A binder for this site on the ARD1 subunit of an N-terminal acetyltransferase complex from Hexamitinae faced a problem of mixed chemistry. The largely helical surface presents leucine and valine side chains, which favor burial, beside serine, glutamine and arginine, which need water or a polar partner. Covering the first group risks stranding the second. All structures and binding effects described here were computed, and none was measured.

Target sequence: MFSIRRFNSSDIPQMQQINLQCLPENYSLRYWLQHLVLWPECSYVAVIDNEVIGYIMGKCEDGHGHITSVAVLNDYRCMGVANRLMVHVHRAMKESWKVKHCTLHVRKSNNVAIHLYQDLCGYKEKEIDAGYFADGEDAWKMTCQFE

Starting minibinder, 94 residues: DELIEKFKEFLKEISEFIDKKKNGKKFLSEEEEEIVKEFKEKLEKILEKMESGKYDKKKIAKFFMNNADKLEPIFFNKNSELMKIFLELISLLQ

The binder met the target mainly through its third and fourth helices. A script chose the substitutions, and each mutant was compared with the baseline, the best design up to that point.

## Mutant 1: E72N

E72N was predicted to be harmful. Glu72, on the binder's third helix, had rested against the target's Leu29 and hydrogen-bonded to its backbone. Asparagine is shorter and uncharged, so it may have been unable to keep that bond, but the mutant could not be placed reliably enough to tell.

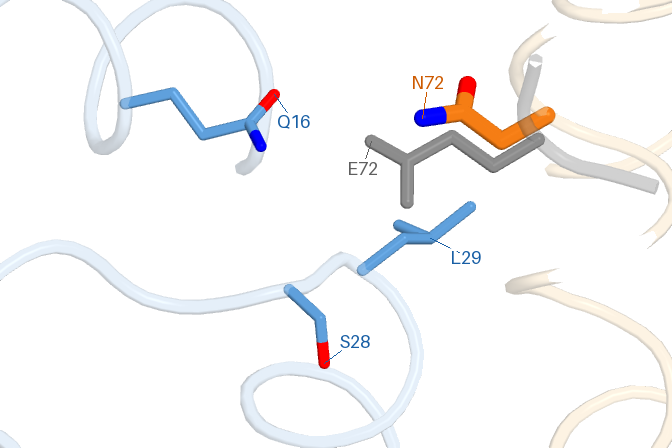
The E72N substitution near the target's Gln16, Ser28 and Leu29, with the old side chain in gray, the new one in orange and target residues in blue. In every panel, a dashed line is a polar contact in that particular model; the text follows the consensus of the predictions, so the two can differ.

## Mutant 2: M65D and L87F

Together, M65D and L87F were predicted to diminish binding greatly. The binder's Met65 had covered the target's Leu33, Gln34 and Val37, while Leu87, on the fourth helix, had met the target's Ser9 and Pro13. No dependable binding mode emerged. Burying aspartate against a greasy patch is costly, although the bulkier phenylalanine may have shared the blame.

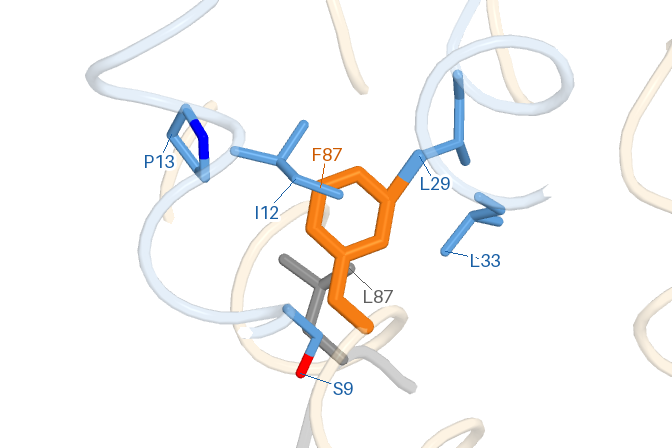
L87F beside the target's Ser9, Ile12, Pro13, Leu29 and Leu33.

## Mutant 3: L89Q

L89Q outperformed the baseline in silico and was carried forward. Neither leucine nor glutamine at this fourth-helix position touched the target consistently. Elsewhere, the binder's Gln94 reached the target's Asn8, and its Phe86 left the target's Leu33. The benefit was presumably indirect, as these shifts did not clearly explain it.

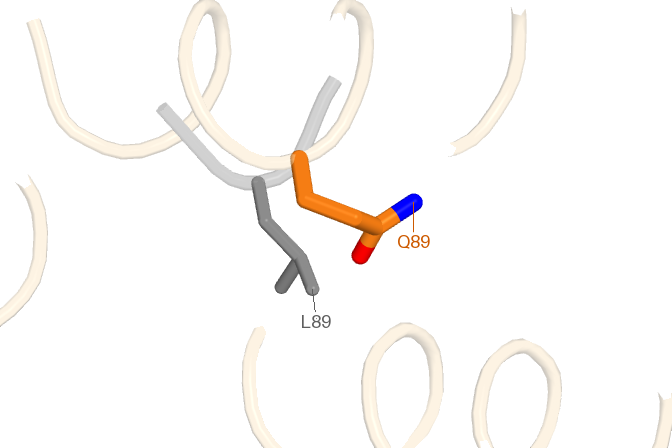
L89Q, with no target residue close enough to be drawn.

## Mutant 4: D19E

D19E was predicted to be neutral and was not kept. It lengthened an acidic side chain on the binder's first helix that made no lasting contact with the target in either form. The binder's Ala68 lost touch with the target's Arg30, at no apparent cost.

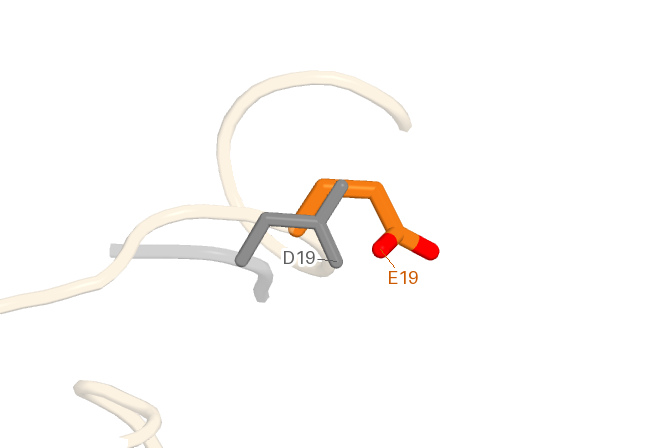
D19E, with no target residue near enough to appear.

## Mutant 5: E72Q

With E72Q, the modelled interface deteriorated. Glutamine still lay against the target's Leu29, but the hydrogen bond to that residue's backbone disappeared, and a new bond between the binder's Ser91 and the target's Ser9 did not make up for it. Glutamine nearly matches glutamate in shape, so length alone seemed insufficient. The charged carboxylate, a stronger hydrogen-bond acceptor, probably mattered too.

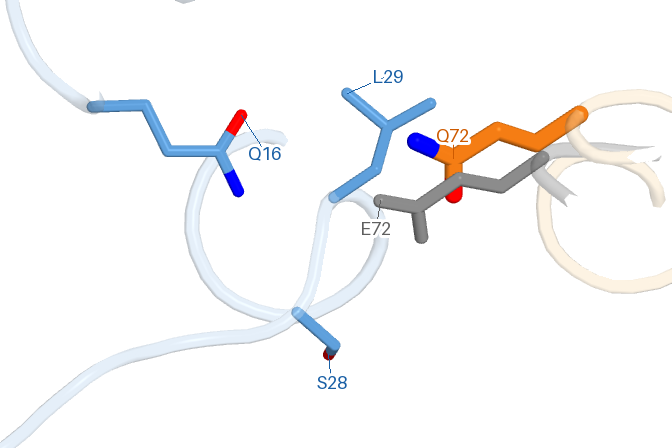
E72Q alongside the target's Gln16, Ser28 and Leu29.

## Mutant 6: M65N

M65N was predicted to be strongly deleterious. The binder lost the methionine that had spanned the target's Leu33, Gln34 and Val37, and its position on the target became uncertain. Because this substitution came alone and added no charge, it suggested that a short polar side chain was enough to spoil this largely nonpolar contact.

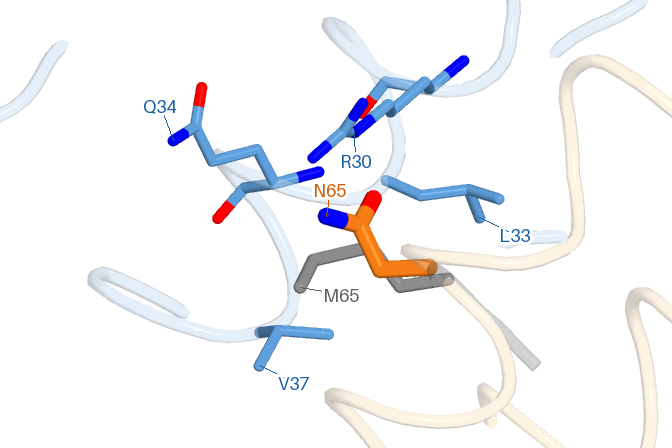
M65N facing the target's Arg30, Leu33, Gln34 and Val37.

## Mutant 7: S91Q and Q94V

The pair S91Q and Q94V was predicted to boost binding and entered the baseline. The binder's Ser91 had bonded to the target's Ser9 through its own backbone. The longer Gln91 lay along the target's Asn8 and hydrogen-bonded to the Ser9 backbone.

At the binder's tip, Gln94 had touched the target's Asn8 and bonded to the backbone of Phe7 and Ser9, whereas Val94 settled against the target's Leu36 and Val37. The binder's Ile90 also shifted from Ser9 toward Val37. In effect, position 91 took over the polar role while position 94 gained a hydrophobic one, though neither substitution could be credited alone.

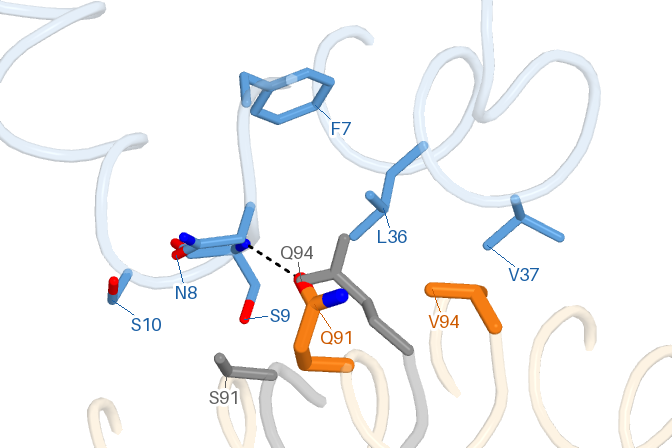
S91Q and Q94V among the target's Phe7, Asn8, Ser9, Ser10, Leu36 and Val37.

## Mutant 8: M65I

M65I was predicted to be beneficial and was adopted. Isoleucine kept methionine's contacts with the target's Leu33, Gln34 and Val37 and also leaned on Arg30. The binder's Leu87 regained the target's Pro13, a contact lost in the previous step. Isoleucine is branched and less flexible, so it plausibly supplied the nonpolar cover that asparagine lacked while giving up less freedom on binding than methionine.

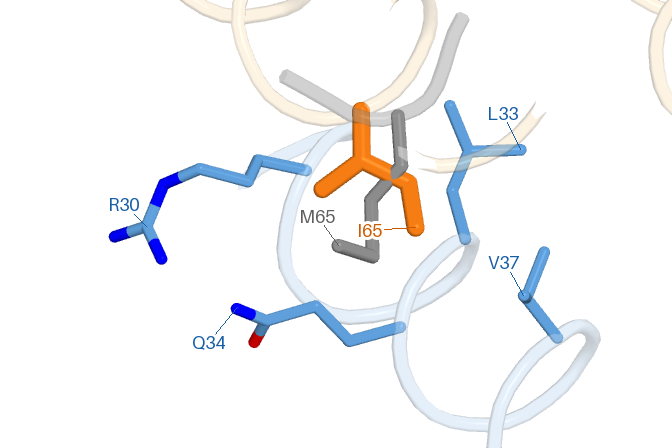
M65I against the target's Arg30, Leu33, Gln34 and Val37.

## Mutant 9: E72R and F86Y

The mutant carrying E72R and F86Y underperformed badly in silico. In the baseline, the binder's Glu72 now hydrogen-bonded to the target's Gln16 as well as the Leu29 backbone. Arginine, a donor of opposite charge, still touched Leu29 but made neither bond. Tyr86 also failed to hold the contact that Phe86 had by then regained with the target's Leu33. Either loss could have mattered, and new bonds from the binder's Asp69 around the target's Ser28 did not compensate.

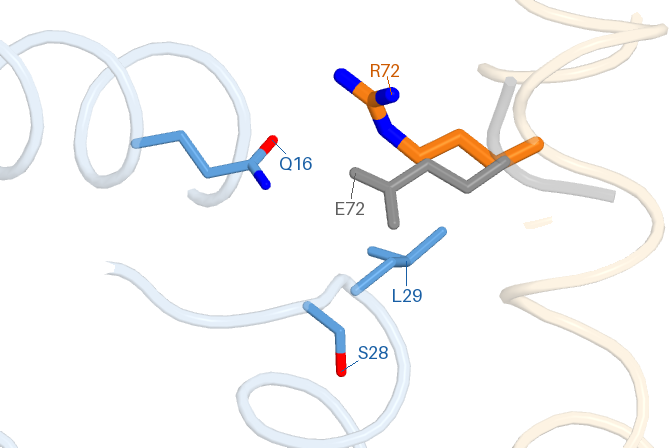
E72R near the target's Gln16, Ser28 and Leu29.

## Mutant 10: A68H and E72D

Combining A68H with E72D was predicted to be very harmful. The binder's His68 retained alanine's contacts with the target's Leu29 and Arg30 and extended to Leu33. Asp72, however, only grazed Leu29 and lost glutamate's hydrogen bonds. Charge without reach appeared inadequate, although the larger histidine may also have disturbed the fit, since the binder lost contacts as far away as the target's Pro13 and Val37.

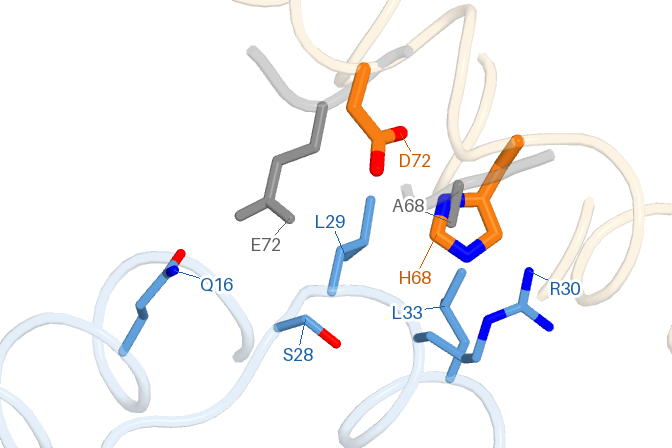
A68H and E72D with the target's Gln16, Ser28, Leu29, Arg30 and Leu33.

## Mutant 11: E72A and L87F

The modelled interface deteriorated sharply with E72A and L87F. The binder's Ala72 had no polar side chain to offer and scarcely reached the target's Leu29. Phe87 stayed on the target's Ser9 but traded Pro13 for Ile12, Leu29 and Leu33, while the binder's Met83 came away from Leu29. Losing glutamate fitted the earlier pattern, but the ring's own effect could not be separated from it.

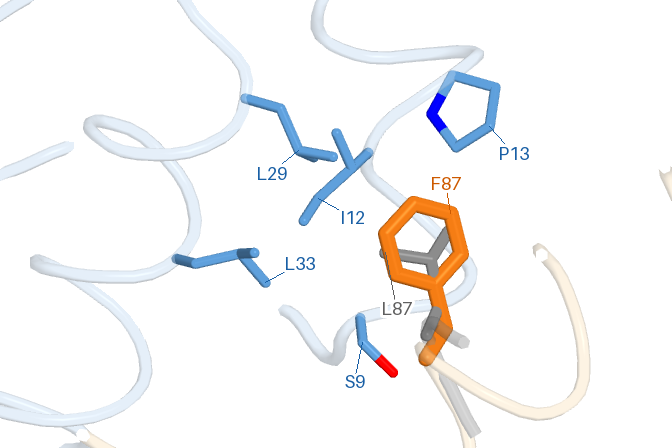
L87F amid the target's Ser9, Ile12, Pro13, Leu29 and Leu33.

## Mutant 12: Q91F

Q91F was predicted to diminish binding. The ring spread across the target's Phe7, Ser9, Ile12, Leu33, Leu36 and Val37, but gave up glutamine's Asn8 contact and its bond to the Ser9 backbone. The binder's Ala61, Ala68 and Met83 also lost contacts with the target. A side chain can touch more surface yet serve the interface less well, here perhaps by displacing its neighbors and removing a polar anchor.

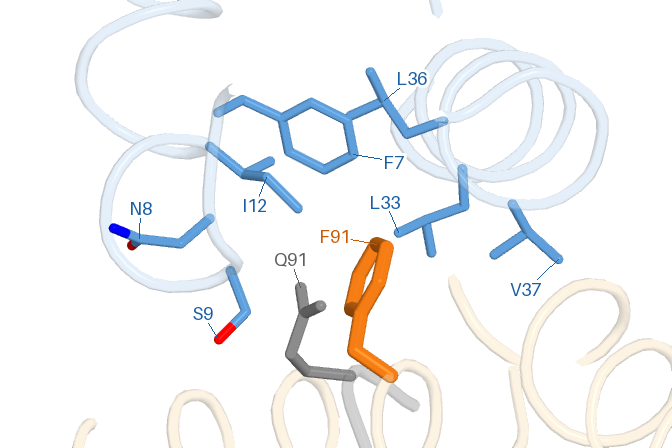
Q91F surrounded by the target's Phe7, Asn8, Ser9, Ile12, Leu33, Leu36 and Val37.

## Mutant 13: I65V, D69L and F86N

I65V, D69L and F86N were jointly predicted to be highly deleterious. They shrank the binder's cover over the target's Leu33 and Val37, removed Asp69's salt bridge to the target's Arg30, and made another partner of Leu33 polar. Each was a plausible liability, but the model offered no trustworthy arrangement of the complex from which to judge them.

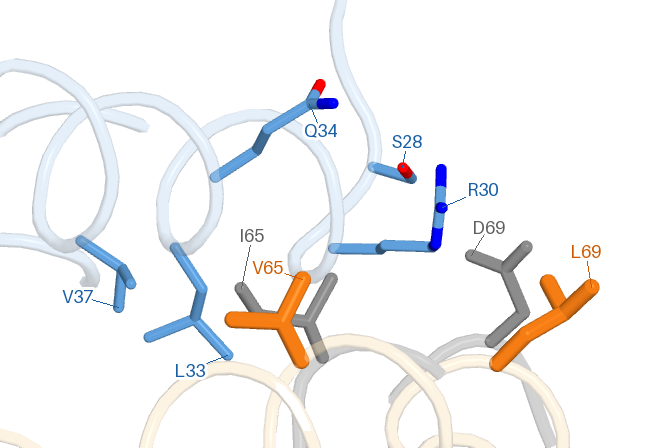
I65V and D69L near the target's Ser28, Arg30, Leu33, Gln34 and Val37.

## Mutant 14: K62F, D69N and I90V

K62F, D69N and I90V were together predicted to be helpful, and all were retained. The binder's Lys62 had only brushed the target's Leu38, whereas Phe62 gave it a hydrophobic partner. Asn69 exchanged the salt bridge for hydrogen bonds to the target's Ser28 and the Arg30 backbone. The smaller Val90 kept the target's Leu33 but released Val37. The individual contributions remained unknown, but the salt bridge was evidently dispensable in this combination.

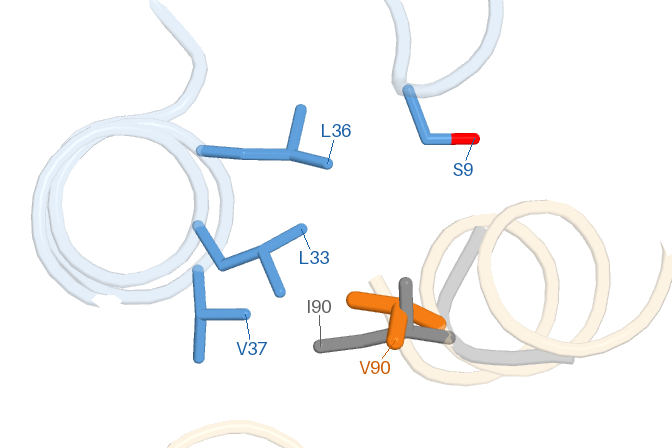
I90V beside the target's Ser9, Leu33, Leu36 and Val37.

## Mutant 15: K59E and I60V

K59E with I60V was predicted to be harmless but brought no gain, so the baseline stood. Both positions lay on the binder's third helix without persistent target contact before or after, which probably explained why even a charge reversal was tolerated.

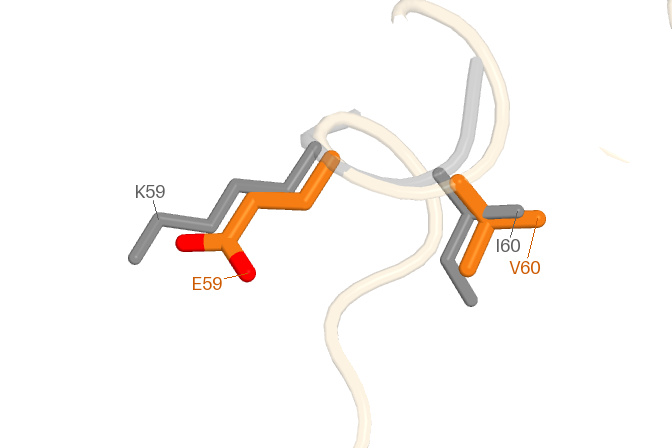
K59E and I60V, with no target residue within drawing range.

## What the predictions favor

The best design was mutant 14, which far outperformed the start in silico and had a confidently modelled interface. It carried K62F, M65I, D69N, L89Q, I90V, S91Q and Q94V.

Final sequence: DELIEKFKEFLKEISEFIDKKKNGKKFLSEEEEEIVKEFKEKLEKILEKMESGKYDKKKIAFFFINNANKLEPIFFNKNSELMKIFLEQVQLLV

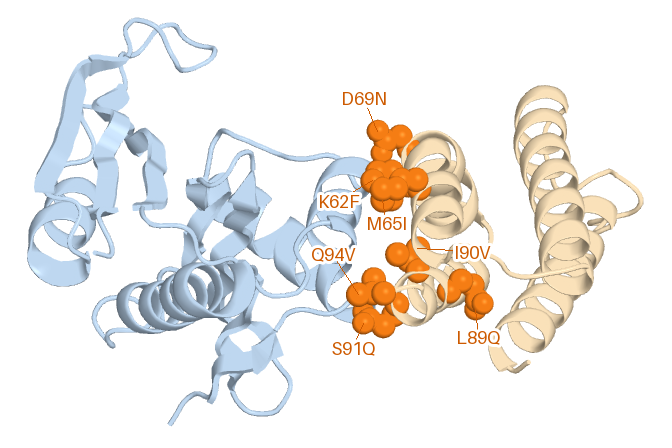
The final complex, with the target in pale blue, the binder in pale orange and side chains that differ from the start as orange spheres.

The predictions favored hydrophobic cover for the target's stretch from Leu33 to Leu38. The clearest case was binder position 65, where isoleucine surpassed methionine. The binder's Phe62 on Leu38, Val90 on Leu33, and Val94 on Leu36, Val37 and Pro40 extended that cover, though each arrived with other substitutions. The binder's Ala68 and Met83 met the target's Leu29, and its Leu87 met Ser9 and Pro13.

Around this cover, the models favored polar partners: the binder's Gln91 for the target's Asn8 and Ser9, and its Asn66 and Asn69 for the region of Ser28 and Arg30. Glutamate was preferred at binder position 72, where every mutant that replaced it did worse, although the final model showed only its contact with Leu29 and not the earlier hydrogen bonds.

The predictions argued against short polar side chains at binder position 65, replacement of Glu72 and phenylalanine at position 91. More tentatively, since these were seen only in combinations, they also discouraged phenylalanine at position 87 and polar groups at position 86.